# Binding an ASCH domain protein from Treponema

An isoleucine stood out among the acidic side chains of one helix in the target, an ASCH domain-containing protein from Treponema sp. A 92-residue minibinder was modelled against this surface. All structures and effects on binding described here came from prediction, not from laboratory tests.

Target sequence: MDANEYWIKYKKENNLPDGFKYNGELQFGYDADSINRLNALVLCGVKKAACSTLVSYELDMISVPKKNNYYVLTDSMEQAVCIIKDVNVSIMAFNQMYWELAQKEGEDSSMEEWRESHREYFEDEAIELGTEFNDSSLIVFEEFEVVYK

Starting binder: GRELTPAERAMYQSLREFQRTLVEMVKNGEPITVERFLRLVDPLENEDSKAFVRDLYRTKLKPLLEAGDPLGVQREIHRAMRDRFGPRRRPH

In silico complex, binder last:
Amino acid sequence: MDANEYWIKYKKENNLPDGFKYNGELQFGYDADSINRLNALVLCGVKKAACSTLVSYELDMISVPKKNNYYVLTDSMEQAVCIIKDVNVSIMAFNQMYWELAQKEGEDSSMEEWRESHREYFEDEAIELGTEFNDSSLIVFEEFEVVYK
Amino acid sequence: GRELTPAERAMYQSLREFQRTLVEMVKNGEPITVERFLRLVDPLENEDSKAFVRDLYRTKLKPLLEAGDPLGVQREIHRAMRDRFGPRRRPH
């Protein structure tokens, strides 16, 4: 089932207005294995947040998420998996992140582990995007809930 | 993102692998010369990906490669893939 069909199903089952729209499709991860693994963490309730660089939104020409935005998560075959709703969005410098917040991503065991893995990922992504990343770079941290699966 | 056909998905995956190779070269401080770049293109098994990269080379990448600007090369490849396949977000 594609994202649009899945959204229509969600609206019907919850008696939501016909004009109620979702804000897009979303995939966490960069290849089939990571997309499916991160989706599983979302579905089991372990992953409740995601972190991206602000510049990636700018360079991909997509809107920064806002509270009450709805996204349909898709698998590596672009089939709908669940619907998430953003409940908070924070923008900060990378070096301003702290463990109480970071642990909501459900992917790391400590602040040090979170910082090491995200720095590596964001540095690699910056090279892919043709830009740079450092500890002062702005990140977007979105916290979300699964509202339909 | 829109749903990709099987052929479009195969092309996208091939181009992503090609991008990862270039990222690794930049990380390792390996220069990406015109000669080296073209040698990375020639073995691409996906013919649509090979044609895509060769066209981008002729239209955008050649002067960037000649200038020794690997981040400029990456920026143009990213832009071209975004235009062709739409934005695919990969947050941590």
């Amino acid at each position: 089932m594609d994202a649009n069909e899945y959204w229509i199903k969600y609206k019907k089952e919850n008696n939501l207005p016909d004009g109620f729209k979702y804000n897009g499709e979303l995939q966490f991860g960069y290849d089939a294995d990571s997309i499916n693994r991160l989706n599983a963490l979302v579905l089991c309730g372990v992953k409740k947040a995601a972190c991206s660089t602000l510049v990636s939104y700018e360079l991909d020409m997509i809107s920064v998420p806002k509270k009450n935005n709805y996204y349909v998560l898709t698998d590596s075959m672009e089939q709908a998996v669940c619907i998430i709703k953003d409940v908070n969005v924070s923008i900060m410098a990378f070096n301003q992140m702290y463990w109480e917040l970071a642990q909501k991503e459900g992917e790391d065991s400590s602040m040090e582990e979170w910082r090491e893995s995200h720095r590596e990922y964001f540095e690699d992504e910056a090279i892919e995007l043709g830009t740079e990343f450092n500890d002062s770079s702005l990140i977007v941290f979105e916290e979300f809930e699964v509202v339909y699966k | 993102g829109r749903e990709l056909t099987p052929a479009e998905r195969a092309m996208y995956q091939s181009l992503r692998e090609f991008q990862r190779t270039l990222v690794e070269m930049v990380k390792n401080g390996e220069p990406i010369t015109v000669e080296r770049f073209l040698r990375l293109v020639d073995p691409l098994e996906n013919e649509d990906s090979k044609a895509f990269v060769r066209d981008l080379y002729r239209t955008k990448l050649k002067p960037l490669l000649e200038a020794g600007d690997p981040l400029g090369v990456q920026r143009e490849i990213h832009r071209a893939m975004r235009d062709r396949f739409g934005p695919r977000r990969r947050p941590h």

The isoleucine, target I127, was surrounded by V23, V26 and K27 from binder helix 1 and by L71 and Q74 from helix 4. Binder R16 and K27 formed salt bridges with target E128 and D124, respectively, and the binder's C-terminal tail reached target G29 and Y121. Each trial made substitutions in the template, the best binder up to that point.

## Helix 1 and the terminal loops

The first trial, Q19N+R89K, greatly weakened predicted affinity. In the template, Q19 on helix 1 had only grazed target E128, and R89 in the tail had grazed target Q27. The variant could not be placed on the target with confidence, which such faint contacts did not explain.

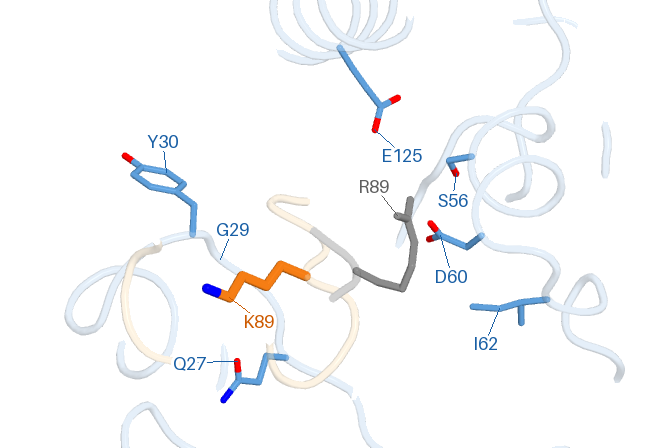
R89K near target Q27, G29 and Y30, with the old side chain gray, the new one orange and target residues blue. Each close-up shows one of several predicted models, with close polar atoms joined by dashes; the discussion ignores those that don't recur across predictions.

E3P gave a better binder in the model and became the template. In the N-terminal loop, E3 had brushed target E78 and Q79, whereas proline rested against target D2. Removing a negative charge near E78 may have helped. Elsewhere, binder L4 gained a backbone hydrogen bond to target E78 and binder R89 engaged target L26 and Y57, although binder H78 lost its bond to target L59.

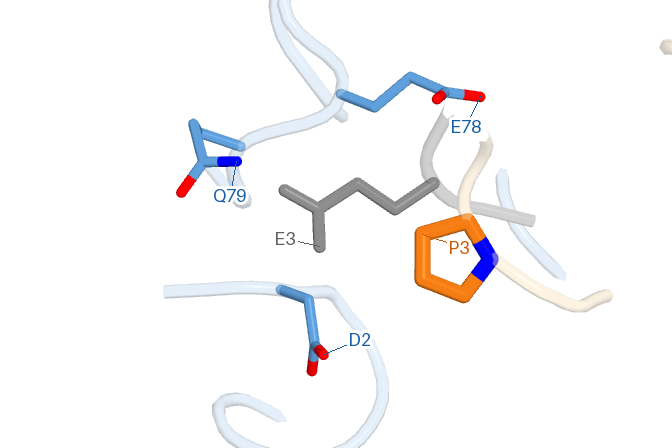
E3P with target D2, E78 and Q79.

## Helix 4 and the tail

Through R75T+R82K, predicted affinity fell sharply. These helix 4 arginines had hydrogen-bonded to the target backbone, R75 at G130 and R82 at L59, and the variant had no reliable pose. Threonine lacks arginine's reach and lysine its broad hydrogen-bonding group, so either change could have been responsible.

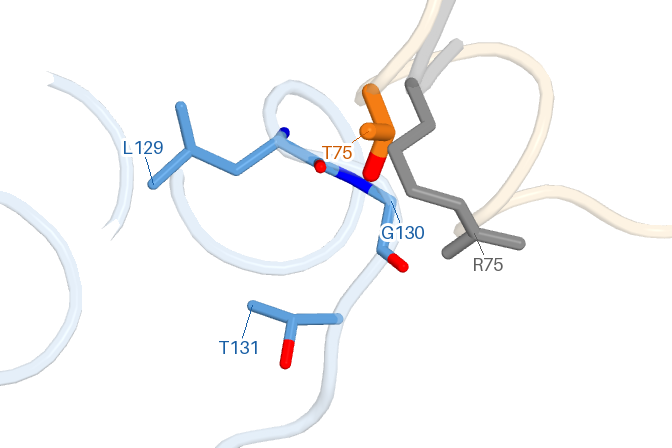
R75T laid onto the template's pose, beside target L129, G130 and T131.

With H92E, the binder appeared to bind just as tightly in the model. The terminal histidine had hydrogen-bonded to target E107 and H118. Glutamate lost those bonds and put a like charge near E107, but kept the packing on target H118 and Y121 and the backbone pairing with C51. The retained contacts perhaps mattered more.

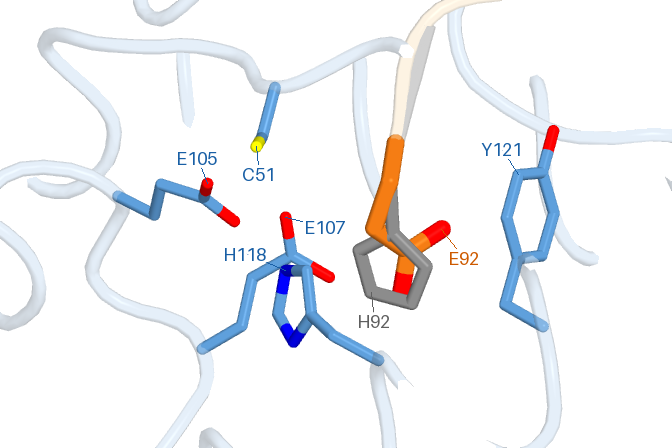
H92E among target C51, E107, H118 and Y121.

In the R88M+R90I variant, predicted recognition of the target was intact. Tail position 88 exchanged a salt bridge with target E78 for a backbone hydrogen bond to D60. I90 added packing on target F28, G29 and Y30, while binder P91 and H92 lost hydrogen bonds. Gains and losses may have cancelled, and the template stayed.

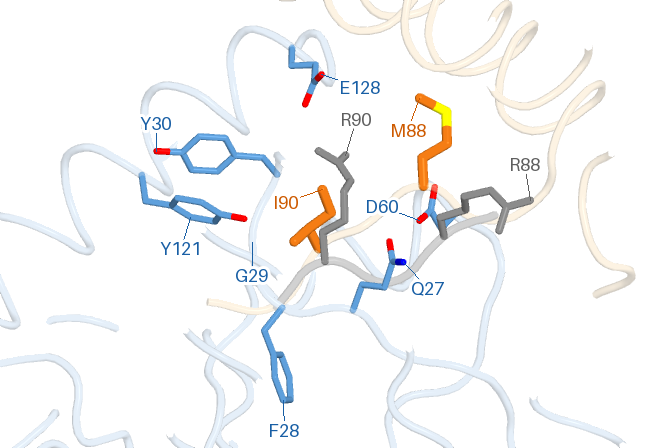
R88M+R90I with target F28, G29, Y30, D60 and Y121.

Given L71K, the model expected greatly diminished binding. L71 on helix 4 had packed against target I127 and G130, and with lysine no dependable complex emerged. A charged side chain was probably a poor substitute in this nonpolar contact.

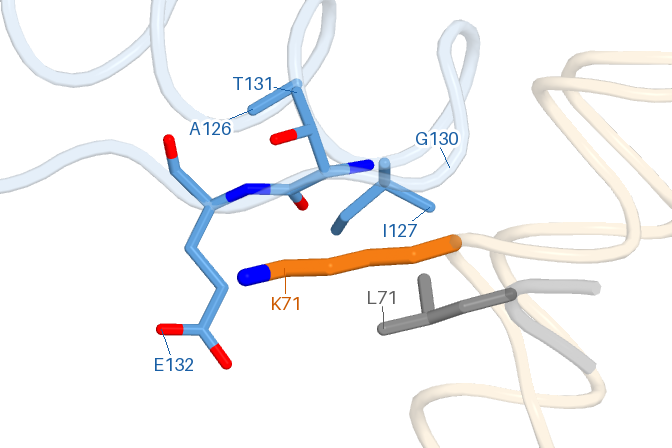
L71K laid onto the template's pose, near target I127, G130 and T131.

R75Y weakened predicted affinity severely. The arginine had both lain against target G130 and bonded to its backbone, whereas the tyrosine variant found no convincing position. A rigid ring presumably could not reproduce that flexible reach. Position 75 was therefore sensitive even with binder R82 intact.

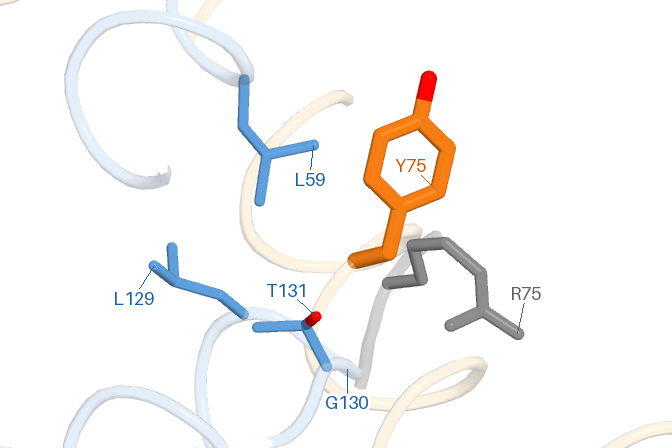
R75Y laid onto the template's pose, near target L59, L129 and G130.

## The tail and helix 1

Q13H+H92Y brought no change in predicted binding. On helix 1, Q13 had skimmed target S76, and histidine made no lasting contact. Y92 gave up the bonds to target E107 and H118, bonded to S117 instead, and packed on S117, H118, Y121 and F122. The pocket seemed to accept a larger ring without rewarding it, and neither substitution was kept.

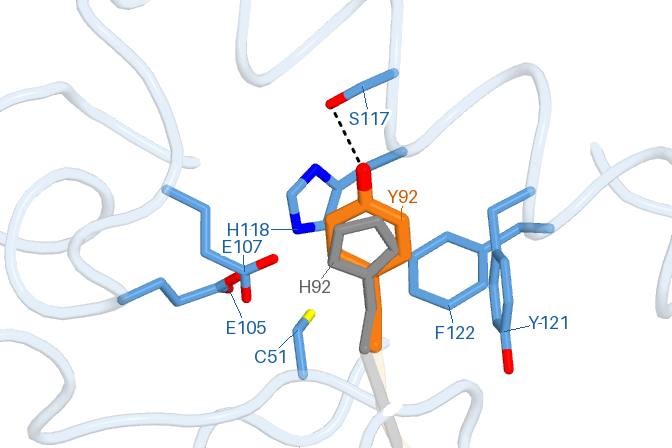
H92Y among target S117, H118, Y121 and F122.

Through P91A, predicted affinity rose, and the variant became the template. Proline had packed on target F28 and paired with the backbone of G29. Alanine kept both contacts and added backbone hydrogen bonds to target Q27 and Y121. Unlike proline, alanine has an amide hydrogen to donate, which plausibly helped the tail pair with the target's loop, despite some bonds lost elsewhere.

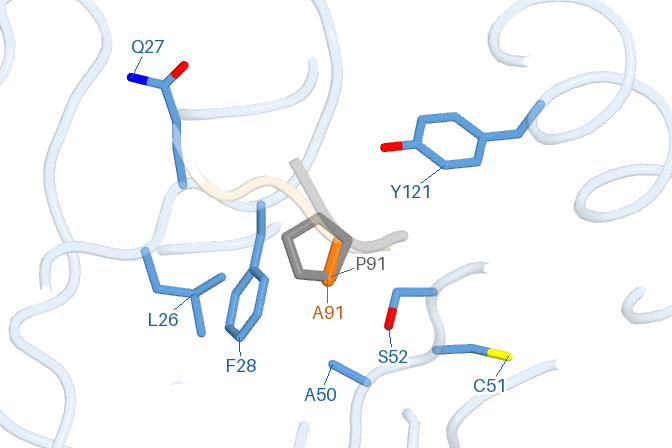
P91A beside target Q27, F28 and Y121.

With R9W, the modelled binder appeared to hold the target just as tightly. R9 on helix 1 had formed a salt bridge with target E78 and a hydrogen bond to the M77 backbone. Tryptophan simply packed on both residues, its broad surface perhaps making up for the polar bonds.

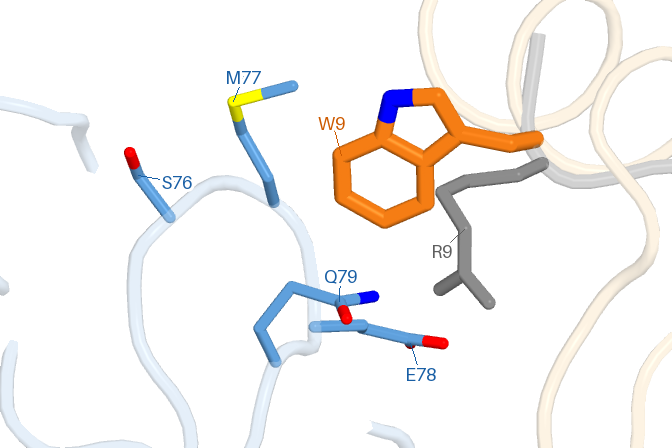
R9W beside target M77 and E78.

In the H92Y variant, now without Q13H, predicted recognition was again intact. Tyrosine lost histidine's bond to target E107, added packing on L38 and S117, and preserved the backbone bonds to K47 and C51. The exchange seemed even, and the template kept histidine.

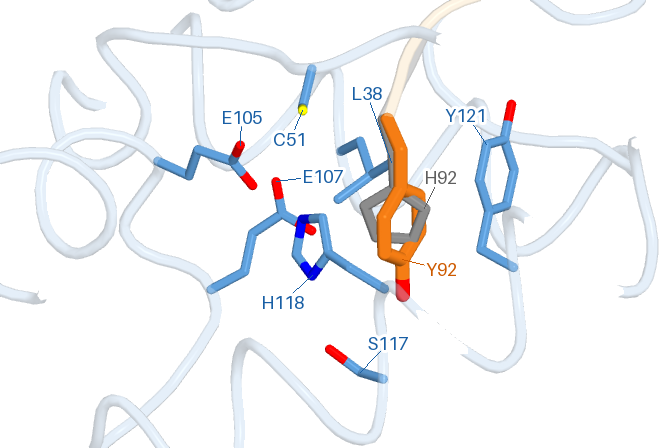
H92Y among target L38, C51, S117, H118 and Y121.

## Around target I127

Given L71S, the model expected much poorer binding. Leucine had covered target I127 and G130, but serine scarcely reached I127. The binder also shifted, and its R16 lost the salt bridge to target E128. Together with L71K, this suggested that position 71 needed both bulk and nonpolar character.

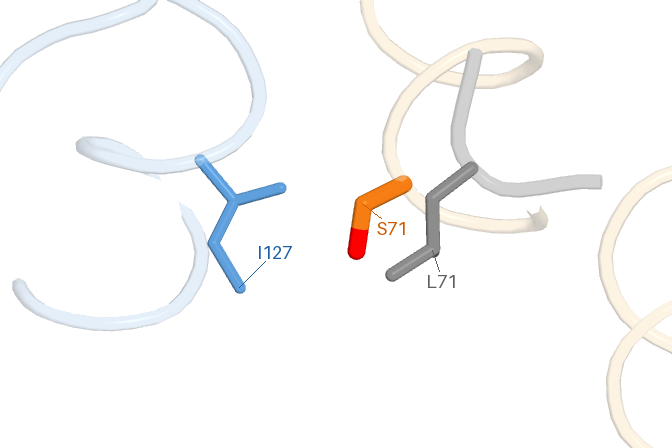
L71S beside target I127, with the template laid onto the variant's pose.

Q74M+H92Y improved predicted affinity, and both substitutions entered the template. M74 on helix 4 packed on target I127 and E128, as glutamine had, while Y92 again traded the E107 bond for packing on L38. Binder V23 also gained contact with target D124, and binder K27 a salt bridge with target E120. Since H92Y alone had been neutral on the same template, the gain pointed to methionine, whose nonpolar side chain probably suited I127 better than an amide.

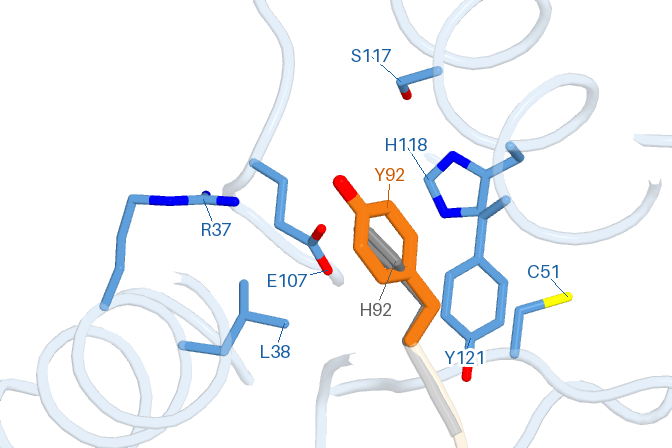
H92Y among target L38, C51, H118 and Y121.

## The base of the tail

R89K left predicted binding unchanged. By now R89 lay against target L26, Y57, I62, P65 and Y71. Lysine lost I62 and P65 but retained the hydrogen bond to Y57, the salt bridge with E142 and the backbone pairing with Q27. This cast suspicion on Q19N in the first trial, although the template had changed since then.

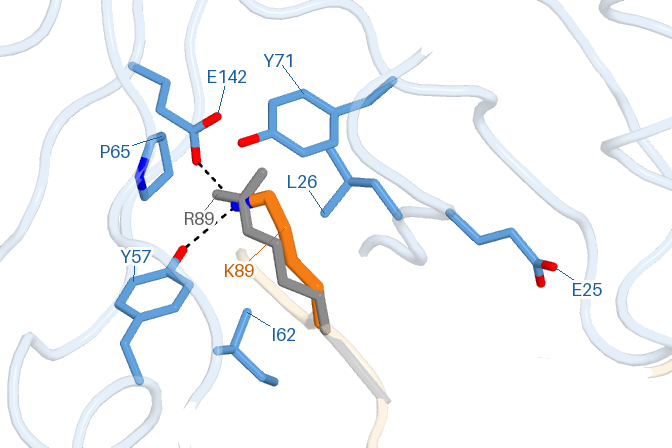
R89K among target L26, Y57, Y71 and E142.

Through P87D, predicted affinity held steady. Aspartate packed on target I62 as proline had, but brought a like charge near target D60, and binder R89 lost its contact with I62. The contacts did not show why this carried no evident cost.

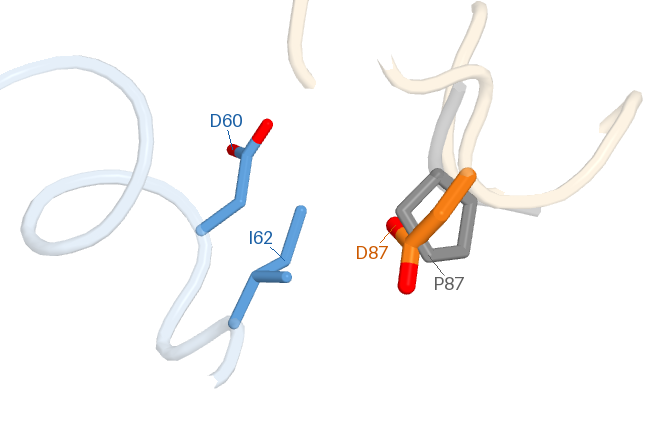
P87D beside target D60 and I62.

With R89L, the binder appeared to bind equally well in the model. Leucine gave up the polar bonds to target Y57 and E142, yet still packed on L26, Y57 and I62 and paired with the Q27 backbone. Arginine, lysine and leucine all offer a hydrocarbon stretch, which may have mattered more than charge.

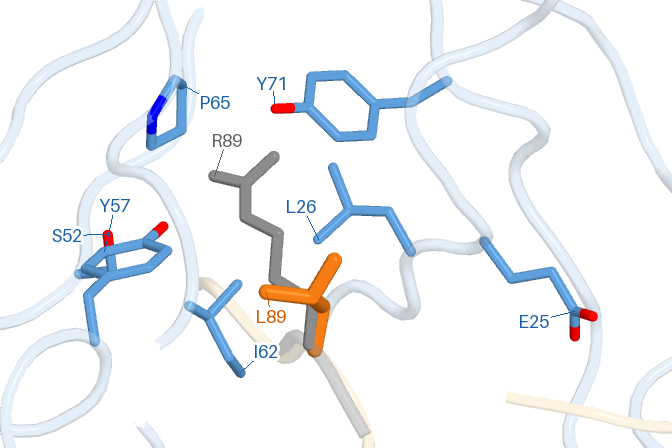
R89L among target L26, Y57 and I62.

In the R88A variant, predicted recognition was preserved. Arginine had packed against target E78 and formed a salt bridge with it, whereas alanine had no persistent contact. As R88M+R90I had also suggested, that bridge seemed dispensable.

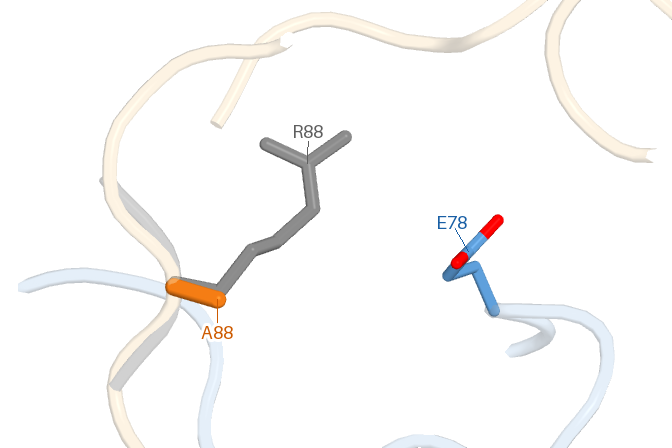
R88A near target E78.

## The whole interface

The best design carried E3P+Q74M+P91A+H92Y. It had a confidently modelled interface and was predicted to bind far better than the starting binder.

Final binder: GRPLTPAERAMYQSLREFQRTLVEMVKNGEPITVERFLRLVDPLENEDSKAFVRDLYRTKLKPLLEAGDPLGVMREIHRAMRDRFGPRRRAY

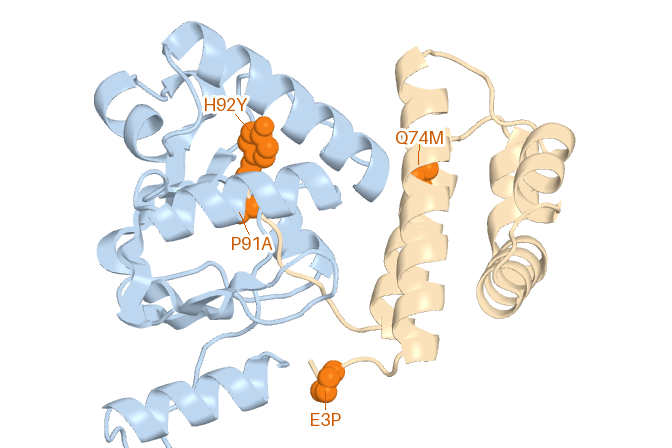
The final complex, with the target pale blue, the binder pale orange and the substituted side chains as orange spheres.

The predictions favored a nonpolar cluster around target I127, with leucine at binder position 71 and methionine at 74, alongside V23 and V26. They also favored keeping R75 against the target backbone at G130. Binder R16, K27 and R82 paired with nearby target acids, although none was tested alone.

In the loops, the model preferred proline to glutamate at binder position 3, and alanine to proline at 91, where the backbone paired with target Q27 and G29. Position 89 accepted long or hydrophobic side chains, position 92 took histidine, tyrosine or glutamate, and positions 9, 87 and 88 tolerated the changes tried. The predictions argued against a charged or small polar residue at 71, tyrosine at 75, and the pairs Q19N+R89K and R75T+R82K.